# Nanobody mutations against a Cellvibrio DUF6488 family protein

The target is a DUF6488 family protein from Cellvibrio.

Target sequence: MKNPIFALLFGLLSGVTSVIAHEGHDHSYITETSAVDVAKNYSIQLTSTKGEFEVDSLPESWREVSTKNAKLHENGDGYYIVAVENAKEQKTLYVLMTSNGDVYGANFTGEFAILKR

Starting nanobody, numbered sequentially along the chain: QVQLVESGGGLVQPGGSLRLSCAASGSDFRVLRMGWYRQAPGEQRESVASMRYYGKAKYADSVKGRFTISRDNAKNTVALQMNSLKPEDTAVYYCHAEVLEPHGSHDYWGQGTQVTVSS

A model of the two together, with the target as the first chain:
């Protein structure tokens, strides 16, 4: 069960308020621009918190990346991969997320076994 | 569509062990996360253990050190080894999966398997 009390991120605001809030798990796709922002913010987050994937921390220089350094790498069925480039480190972080913006993979190769047949 | 098939429940004495298994099957899907929830009579369903495709196992505090979750990504299976079982572990255990499908991610649940820990 996704925690309905904590489900604000994929956005259930049911009821009368009628903010264009999400209806829970109702397939809200984020835009490609938002996916780029999600990945950039994730790379910055990894400079101060450990991640859970193949890359668990990043050097301080990643705090200087911006949306100019991030580009959509793949728009797949139900997912995005965004490439975040850091010229100072000469590395590109690839961030795999669901189409609603939940990050579930990151590495420096852009190859994700879960996506292979 | 994805189906989850659970097995391994039963009756066991306190201090005993059980191993639960769950397999996801279907077409054109990828399993982002698999895990186990449980629900005892009169209580809310609670998370017991989970694993993402990429990531480490997470456990409820009440089962840490006694339960071990493992996942076979190639077979889309998850298992829960439950050791040192206590009467408080008595519950229906549900397999859960968060699954990526062509039009987004969805949560799937098994039918549940009864675990009873009793003298």
């Amino acid at each position: 069960m996704k925690n309905p009390i904590f489900a604000l991120l994929f956005g259930l605001l049911s009821g009368v308020t009628s903010v264009i809030a999400h209806e829970g798990h109702d397939h809200s796709y984020i835009t490609e621009t938002s996916a780029v922002d999600v990945a950039k913010n994730y790379s910055i987050q990894l400079t101060s918190t450990k991640g859970e994937f193949e890359v668990d921390s990043l050097p301080e220089s990643w705090r200087e990346v911006s949306t100019k350094n991030a580009k959509l790498h793949e728009n797949g069925d139900g997912y995005y991969i965004v490439a975040v480039e850091n010229a100072k480190e000469q590395k590109t972080l690839y961030v795999l997320m669901t189409s609603n913006g939940d990050v579930y993979g990151a590495n420096f190769t852009g190859e994700f076994a879960i996506l292979k047949r | 569509q994805v189906q989850l098939v659970e097995s391994g429940g039963g009756l066991v004495q306190p201090g005993g062990s059980l191993r639960l298994s769950c397999a996801a099957s279907g077409s054109d899907f990828r399993v982002l996360r698999m895990g186990w929830y449980r629900q005892a009579p009169g209580e809310q369903r609670e998370s017991v253990a989970s694993m993402r495709y990429y990531g480490k196992a997470k456990y409820a505090d009440s089962v840490k050190g006694r339960f071990t979750i493992s996942r076979d990504n190639a077979k889309n299976t998850v298992a829960l080894q439950m050791n040192s079982l206590k009467p408080e572990d008595t519950a229906v255990y549900y397999c859960h999966a968060e699954v990526l499908e062509p039009h987004g991610s969805h949560d799937y649940w098994g039918q549940g398997t009864q675990v009873t820990v009793s003298s």

All structures and binding effects described here are computed, and none has been measured.

## Y54V/K56H/H103L

Y54V/K56H/H103L is predicted to be strongly deleterious relative to the starting nanobody, which remains the working design. The mutant cannot be placed reliably on the target. Originally, binder Y54 in CDR2 rests against target F53, F112 and I114 and hydrogen-bonds to the backbone of A113 and I114. Valine lacks both the ring and the hydroxyl, a plausible cause, although CDR3 residue H103 also had a backbone hydrogen bond to target Y29. Binder K56 only grazed target E52.

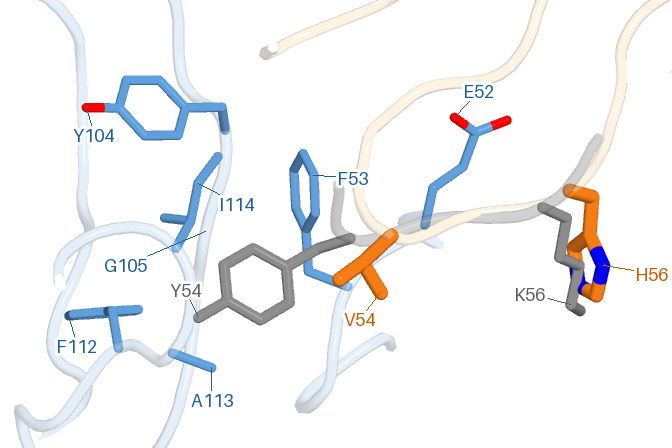
Y54V and K56H near target E52, F53, F112 and I114, with old side chains gray, new ones orange and target residues blue. The close-ups each come from a single predicted structure, whose polar contacts are dashed; the discussion ignores those that don't recur across predictions.

## R30L/L32Y/D107F

R30L/L32Y/D107F ranks far worse, with no dependable bound model. In CDR1, R30 lay along target I114 and L115 and hydrogen-bonded to their backbone, while L32 met target Y104. Leucine cannot make those side-chain bonds, and tyrosine may be too bulky at 32, but the effects cannot be separated. D107 in CDR3 had little contact to lose.

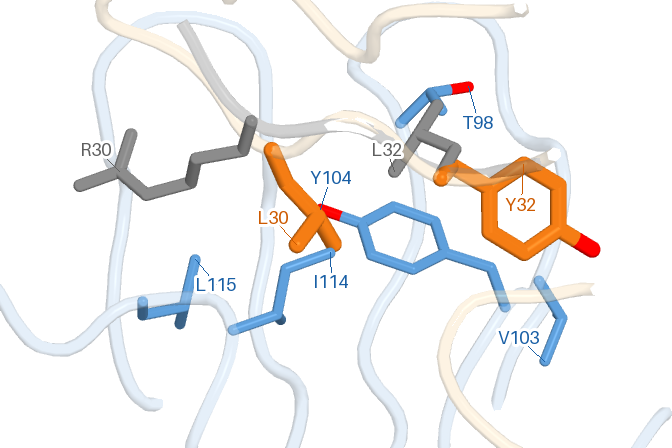
R30L and L32Y beside target Y104, I114 and L115.

## H106S

H106S is predicted to be neutral and is not kept. This CDR3 histidine had no persistent partner, and serine merely brushes target H25. The nanobody moves, gaining a backbone hydrogen bond between its P102 and target Y29 while its L100 leaves target G78 and Y79. These changes may cancel.

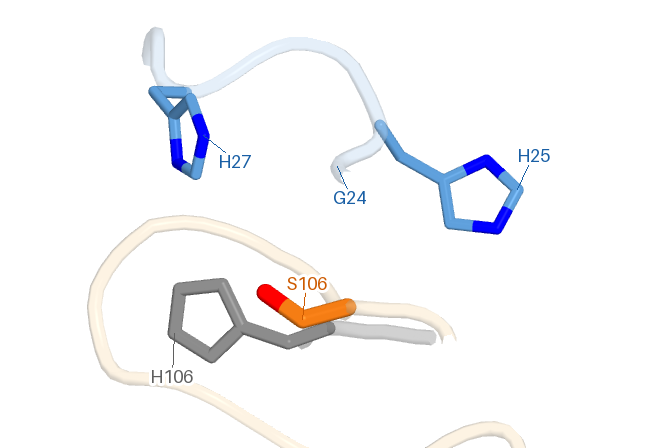
H106S with target G24, H25 and H27.

## R52G/Y53V/L100T

With R52G/Y53V/L100T, the modelled interface deteriorates severely, and the binding position becomes uncertain. Glycine removes the salt bridge from binder R52 to target E52. Valine replaces the binder ring that covered target A113 and I114, and threonine puts a shorter, more polar group where leucine met target G78 and Y79. Any of these could matter.

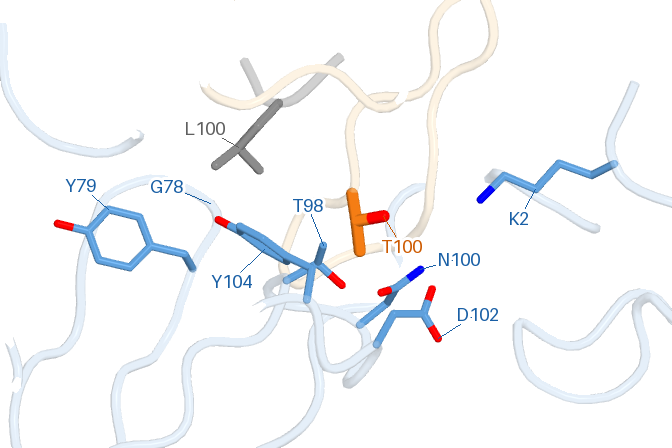
L100T near target G78, Y79 and T98.

## G104L

G104L alone gives a large predicted loss and no trustworthy complex. This CDR3 glycine sits lightly against target Y29, G78 and S99. There may be no room for leucine, or the loop may need a backbone conformation that glycine adopts most easily. A residue with little contact can still be hard to replace.

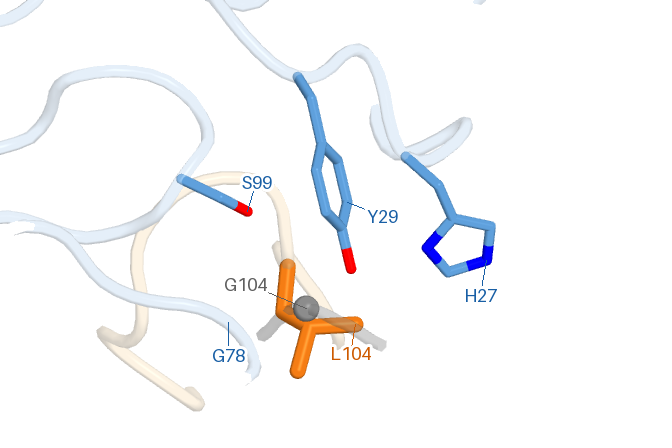
G104L among target H27, Y29, G78 and S99.

## R52K

R52K is predicted to improve binding and becomes the working design. Lysine preserves the CDR2 salt bridge to target E52 and also settles against target E52, F53 and Y104. As the nanobody adjusts, its E98 gains a hydrogen bond to target Y104. The slimmer side chain probably fits beside the aromatic rings better than arginine while supplying the same charge.

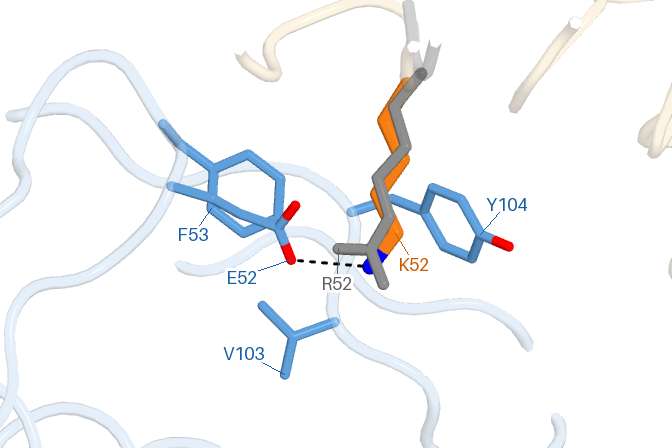
R52K beside target E52, F53 and Y104.

## R30I/K52N/P102S

R30I/K52N/P102S ranks far below the working design, and no convincing binding mode emerges. Asparagine removes the charge that paired with target E52, while isoleucine gives up the side chain that hydrogen-bonded to the target L115 backbone. P102 in CDR3 made only glancing contacts. The lost salt bridge is a suspect, but this mutant does not isolate it.

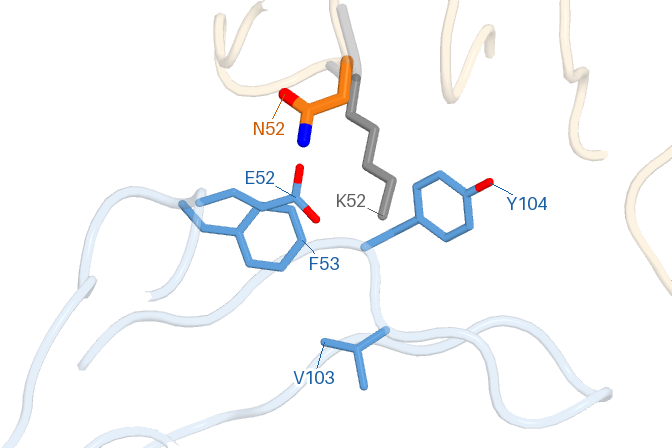
K52N with target E52, F53 and Y104.

## L100V

L100V is predicted to impair binding greatly. Leucine reached from CDR3 to target G78 and Y79, whereas the shorter valine meets target Y104 in a shifted complex. Binder K52 and E98 both lose their interactions with that tyrosine, and new contacts from binder Y53 and Y54 do not compensate. Hydrophobicity alone seems insufficient here, with length and branching also important.

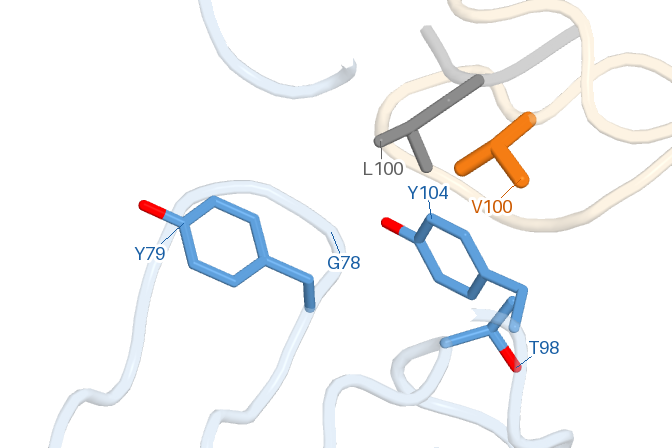
L100V among target G78, Y79, T98 and Y104.

## R33E/K52N/P102S

For R33E/K52N/P102S, the predicted loss is large. Binder N52 hydrogen-bonds to the backbone of target E52 in place of the salt bridge. The nanobody repositions, and its Y54 loses target F112 and the backbone bonds to A113 and I114. Binder S102 gains a hydrogen bond to target D77, and CDR1 position 33 loses only a faint contact, so the CDR2 disruption is the likelier explanation.

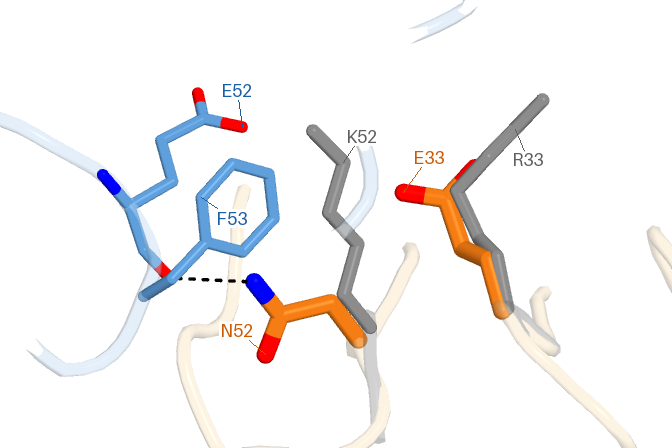
K52N and R33E, shown with target E52 and F53.

## K52D/Y53R/Y54V

K52D/Y53R/Y54V is predicted to be highly deleterious, leaving the placement unresolved. Aspartate puts a negative charge where lysine paired with target E52, inviting repulsion. The other mutations remove both CDR2 rings from the hydrophobic surface around target I114, so charge pairing and packing probably suffer together.

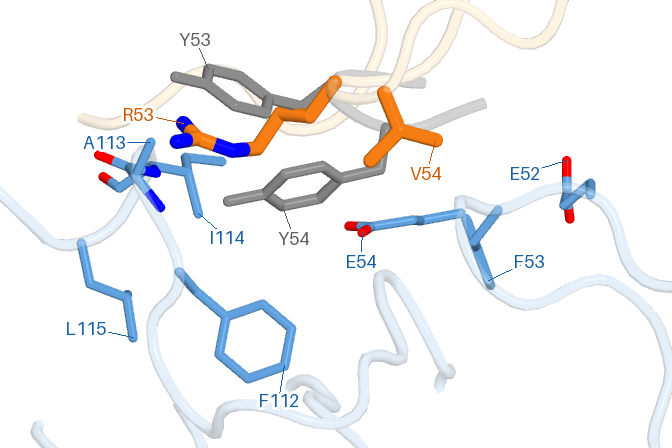
Y54V and Y53R near target F53, F112, A113 and I114.

## V31F/Y54V/H103I

V31F/Y54V/H103I also ranks much worse and yields no reliable complex. Binder V31 in CDR1 and H103 in CDR3 only skimmed target I114 and Y29, respectively, whereas binder Y54 was extensively engaged. Every mutant with Y54V has lost heavily, which implicates the tyrosine, although other mutations always accompany it.

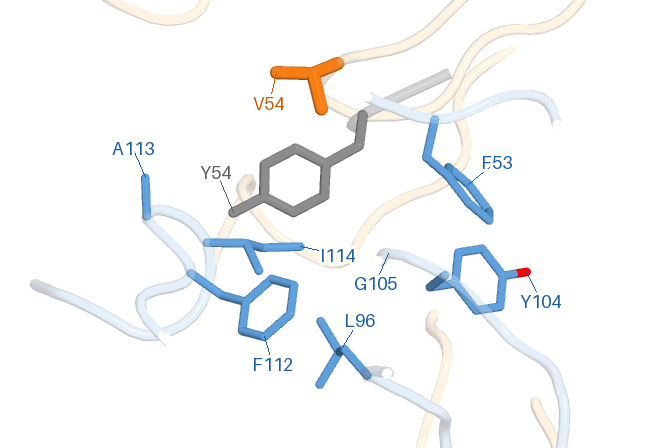
Y54V facing target F53, F112, A113 and I114.

## F29L/R30I/H106E

The modelled interface improves with F29L/R30I/H106E, and all three mutations enter the working design. In a shifted complex, binder I30 keeps hydrophobic contact with target I114 but gives up arginine's interactions with target L115. Binder position 29 still just brushes target R117, and 106 still lacks a stable partner. These contacts do not explain the gain, though they show that arginine is dispensable at 30.

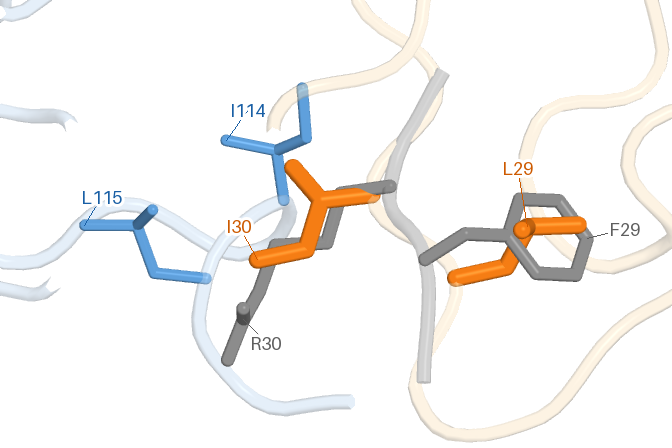
R30I and F29L beside target I114 and L115.

## K52N/E98T/P102S

K52N/E98T/P102S ranks worse. The salt bridge to target E52 again gives way to a backbone hydrogen bond, and binder Y54 again loses target F112 and its bonds to A113 and I114. In CDR3, threonine drops the hydrogen bond from binder E98 to target Y104. New bonds from binder S102 to target D77 and G78 may soften the loss.

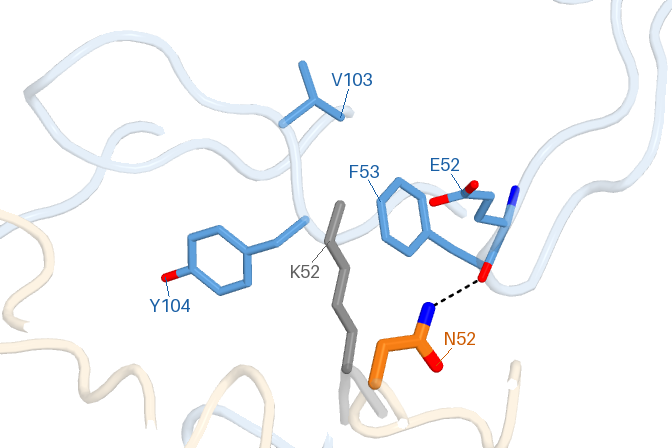
K52N near target E52, F53 and Y104.

## R33N/Y54F/L100Y

R33N/Y54F/L100Y brings a steep predicted loss, with no well-defined bound position. Phenylalanine keeps the ring at binder 54 but lacks the hydroxyl that can bond to the target backbone. Tyrosine at binder 100 may crowd target G78, Y79 and T98, where leucine fitted. Either could be responsible, while binder R33 had hardly any contact.

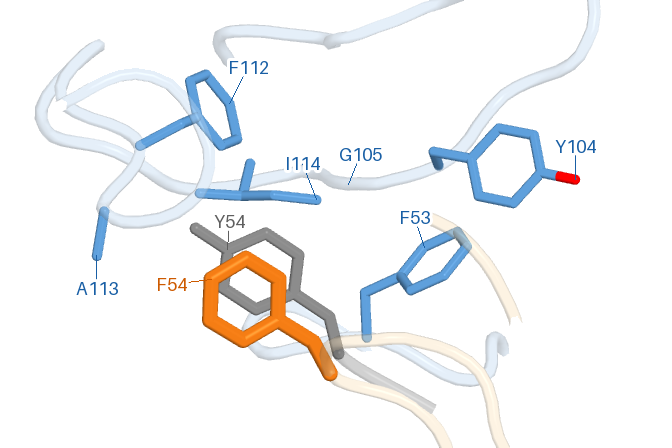
Y54F with target F53, F112, A113 and I114.

## K52N

On its own, K52N is predicted to be strongly deleterious. The short, uncharged asparagine bonds to the backbone of target E52 but loses the salt bridge and the packing with target F53 and Y104. The nanobody shifts, and despite new contacts elsewhere, its Y54 loses the same interactions with target F112, A113 and I114 as before. Lysine therefore appears to hold the neighbouring tyrosine in place, and K52N could account for much of the loss in earlier combinations.

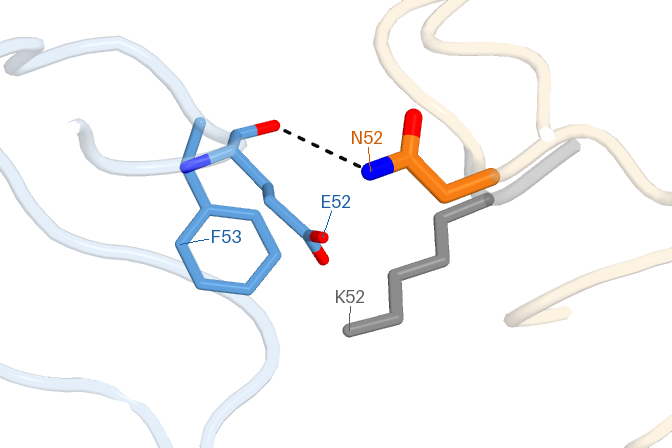
K52N alongside target E52 and F53.

## R33E/P102S/S105G

R33E/P102S/S105G is predicted to be beneficial and becomes the working design. Binder S102 hydrogen-bonds to target D77, replacing proline's backbone bond to target Y29. Binder G105 now lies lightly against target H25, H27, T98 and N100, while binder E98 gains contact with target H25 and binder H103 a backbone bond to target N100. Position 33 remains peripheral. CDR3 may be seating more closely, though no mutation can be credited alone. R33E and P102S both appeared in an earlier losing mutant, where K52N may have masked any benefit.

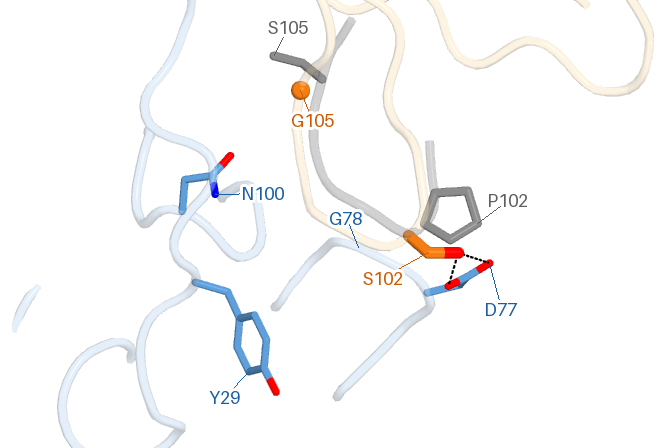
P102S and S105G near target Y29, D77, G78 and N100.

## L29R/E101I/G105S

L29R/E101I/G105S ranks far worse. Restoring serine at binder 105 removes glycine's light contacts, and binder E106 loses a hydrogen bond to target H27. Binder Y54 also parts from target E54, although S102 gains a backbone bond to target S99. Binder positions 29 and 101 have little or no contact either way. Serine may push CDR3 outward, but these modest changes do not fully explain so large a loss.

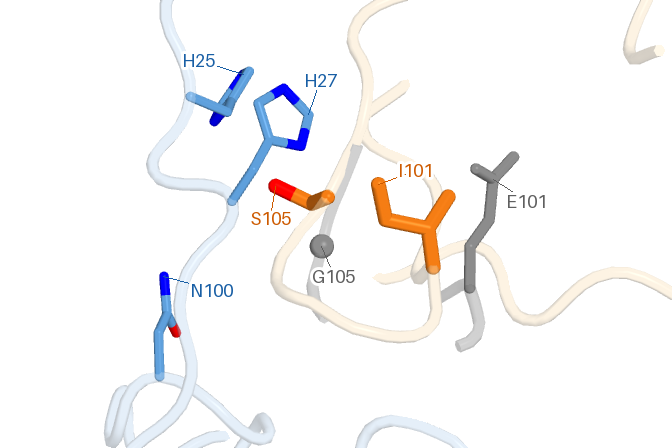
G105S and E101I with target H25, H27 and N100.

## I30S/E33R/Y53F

I30S/E33R/Y53F is predicted to impair binding severely, and the nanobody docks in a different arrangement. Binder position 30 moves from target I114 and L115 to target Y104, and R33 finds no lasting partner. Binder F53 spreads across target T98, Y104, I114 and L115, but broader contact for one residue need not mean a better interface. The small, polar serine may no longer secure CDR1, though the lost tyrosine hydroxyl could also matter.

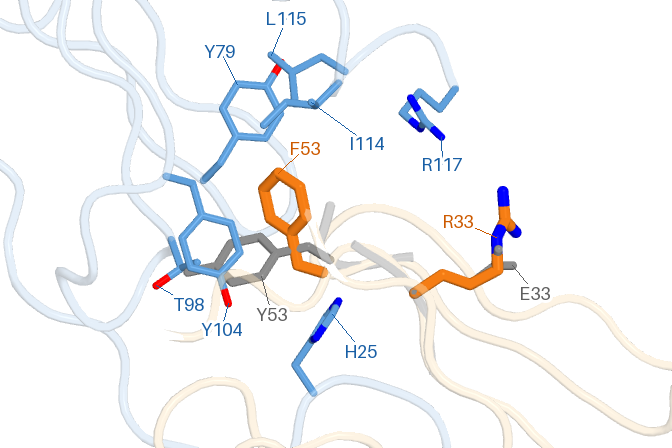
Y53F and E33R near target T98, Y104, I114 and L115.

## D107Q

D107Q leaves predicted binding about the same and is not adopted. The CDR3 aspartate lay against target H25 and hydrogen-bonded to it. Glutamine instead meets target F10, and binder E98 also loses its packing with target H25. These H25 interactions appear to be replaceable or to contribute little.

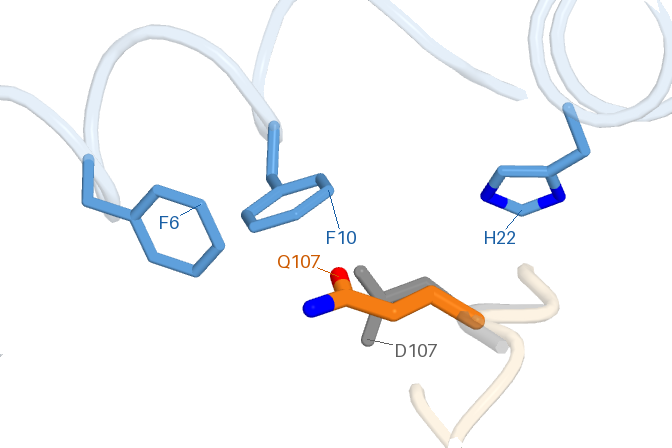
D107Q with target F6, F10 and H22.

## The resulting design

The best design carries F29L/R30I/R33E/R52K/P102S/S105G/H106E. It ranks far better than the starting nanobody, and its interface is modelled with confidence.

Final sequence: QVQLVESGGGLVQPGGSLRLSCAASGSDLIVLEMGWYRQAPGEQRESVASMKYYGKAKYADSVKGRFTISRDNAKNTVALQMNSLKPEDTAVYYCHAEVLESHGGEDYWGQGTQVTVSS

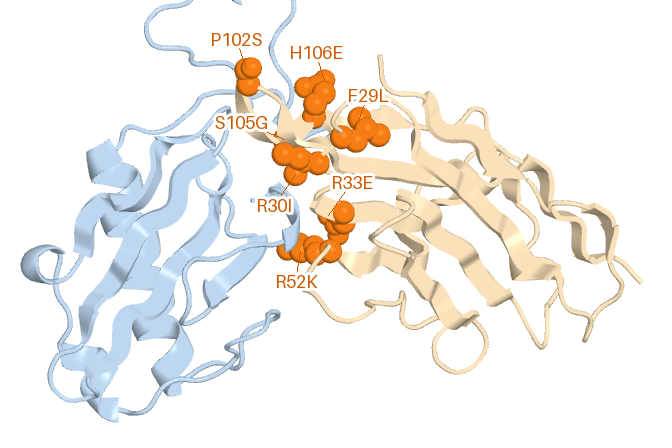
The whole final complex, with the target pale blue, the binder pale orange and side chains that differ from the start as orange spheres.

## What this target wants from a binder

The predictions favor a CDR2 that combines positive charge with aromatic packing. Lysine at binder 52 pairs with target E52 and lies against target F53 and Y104, and binder K58 adds another salt bridge to that glutamate. Tyrosine at binder 54 covers target F53, F112 and I114 while bonding to the target backbone. Binder Y53 and I30 supply further nonpolar surface around target I114, and binder L32 meets target Y104.

In CDR3, the models favor leucine at 100, against target G78, Y79 and T98, and glycine at 104, near target S99. Polar partners surround them, with binder E98 bonding to target Y104 and binder S102 to target D77. Serine at 102 and glycine at 105 are supported only as part of a combination, and binder 106 and 107 tolerate the polar substitutions tested alone.

The clearest things to avoid, each a large predicted loss by itself, are asparagine at binder 52, valine at 100 and leucine at 104. Replacing either CDR2 tyrosine also looks risky, although that evidence comes only from combined mutations.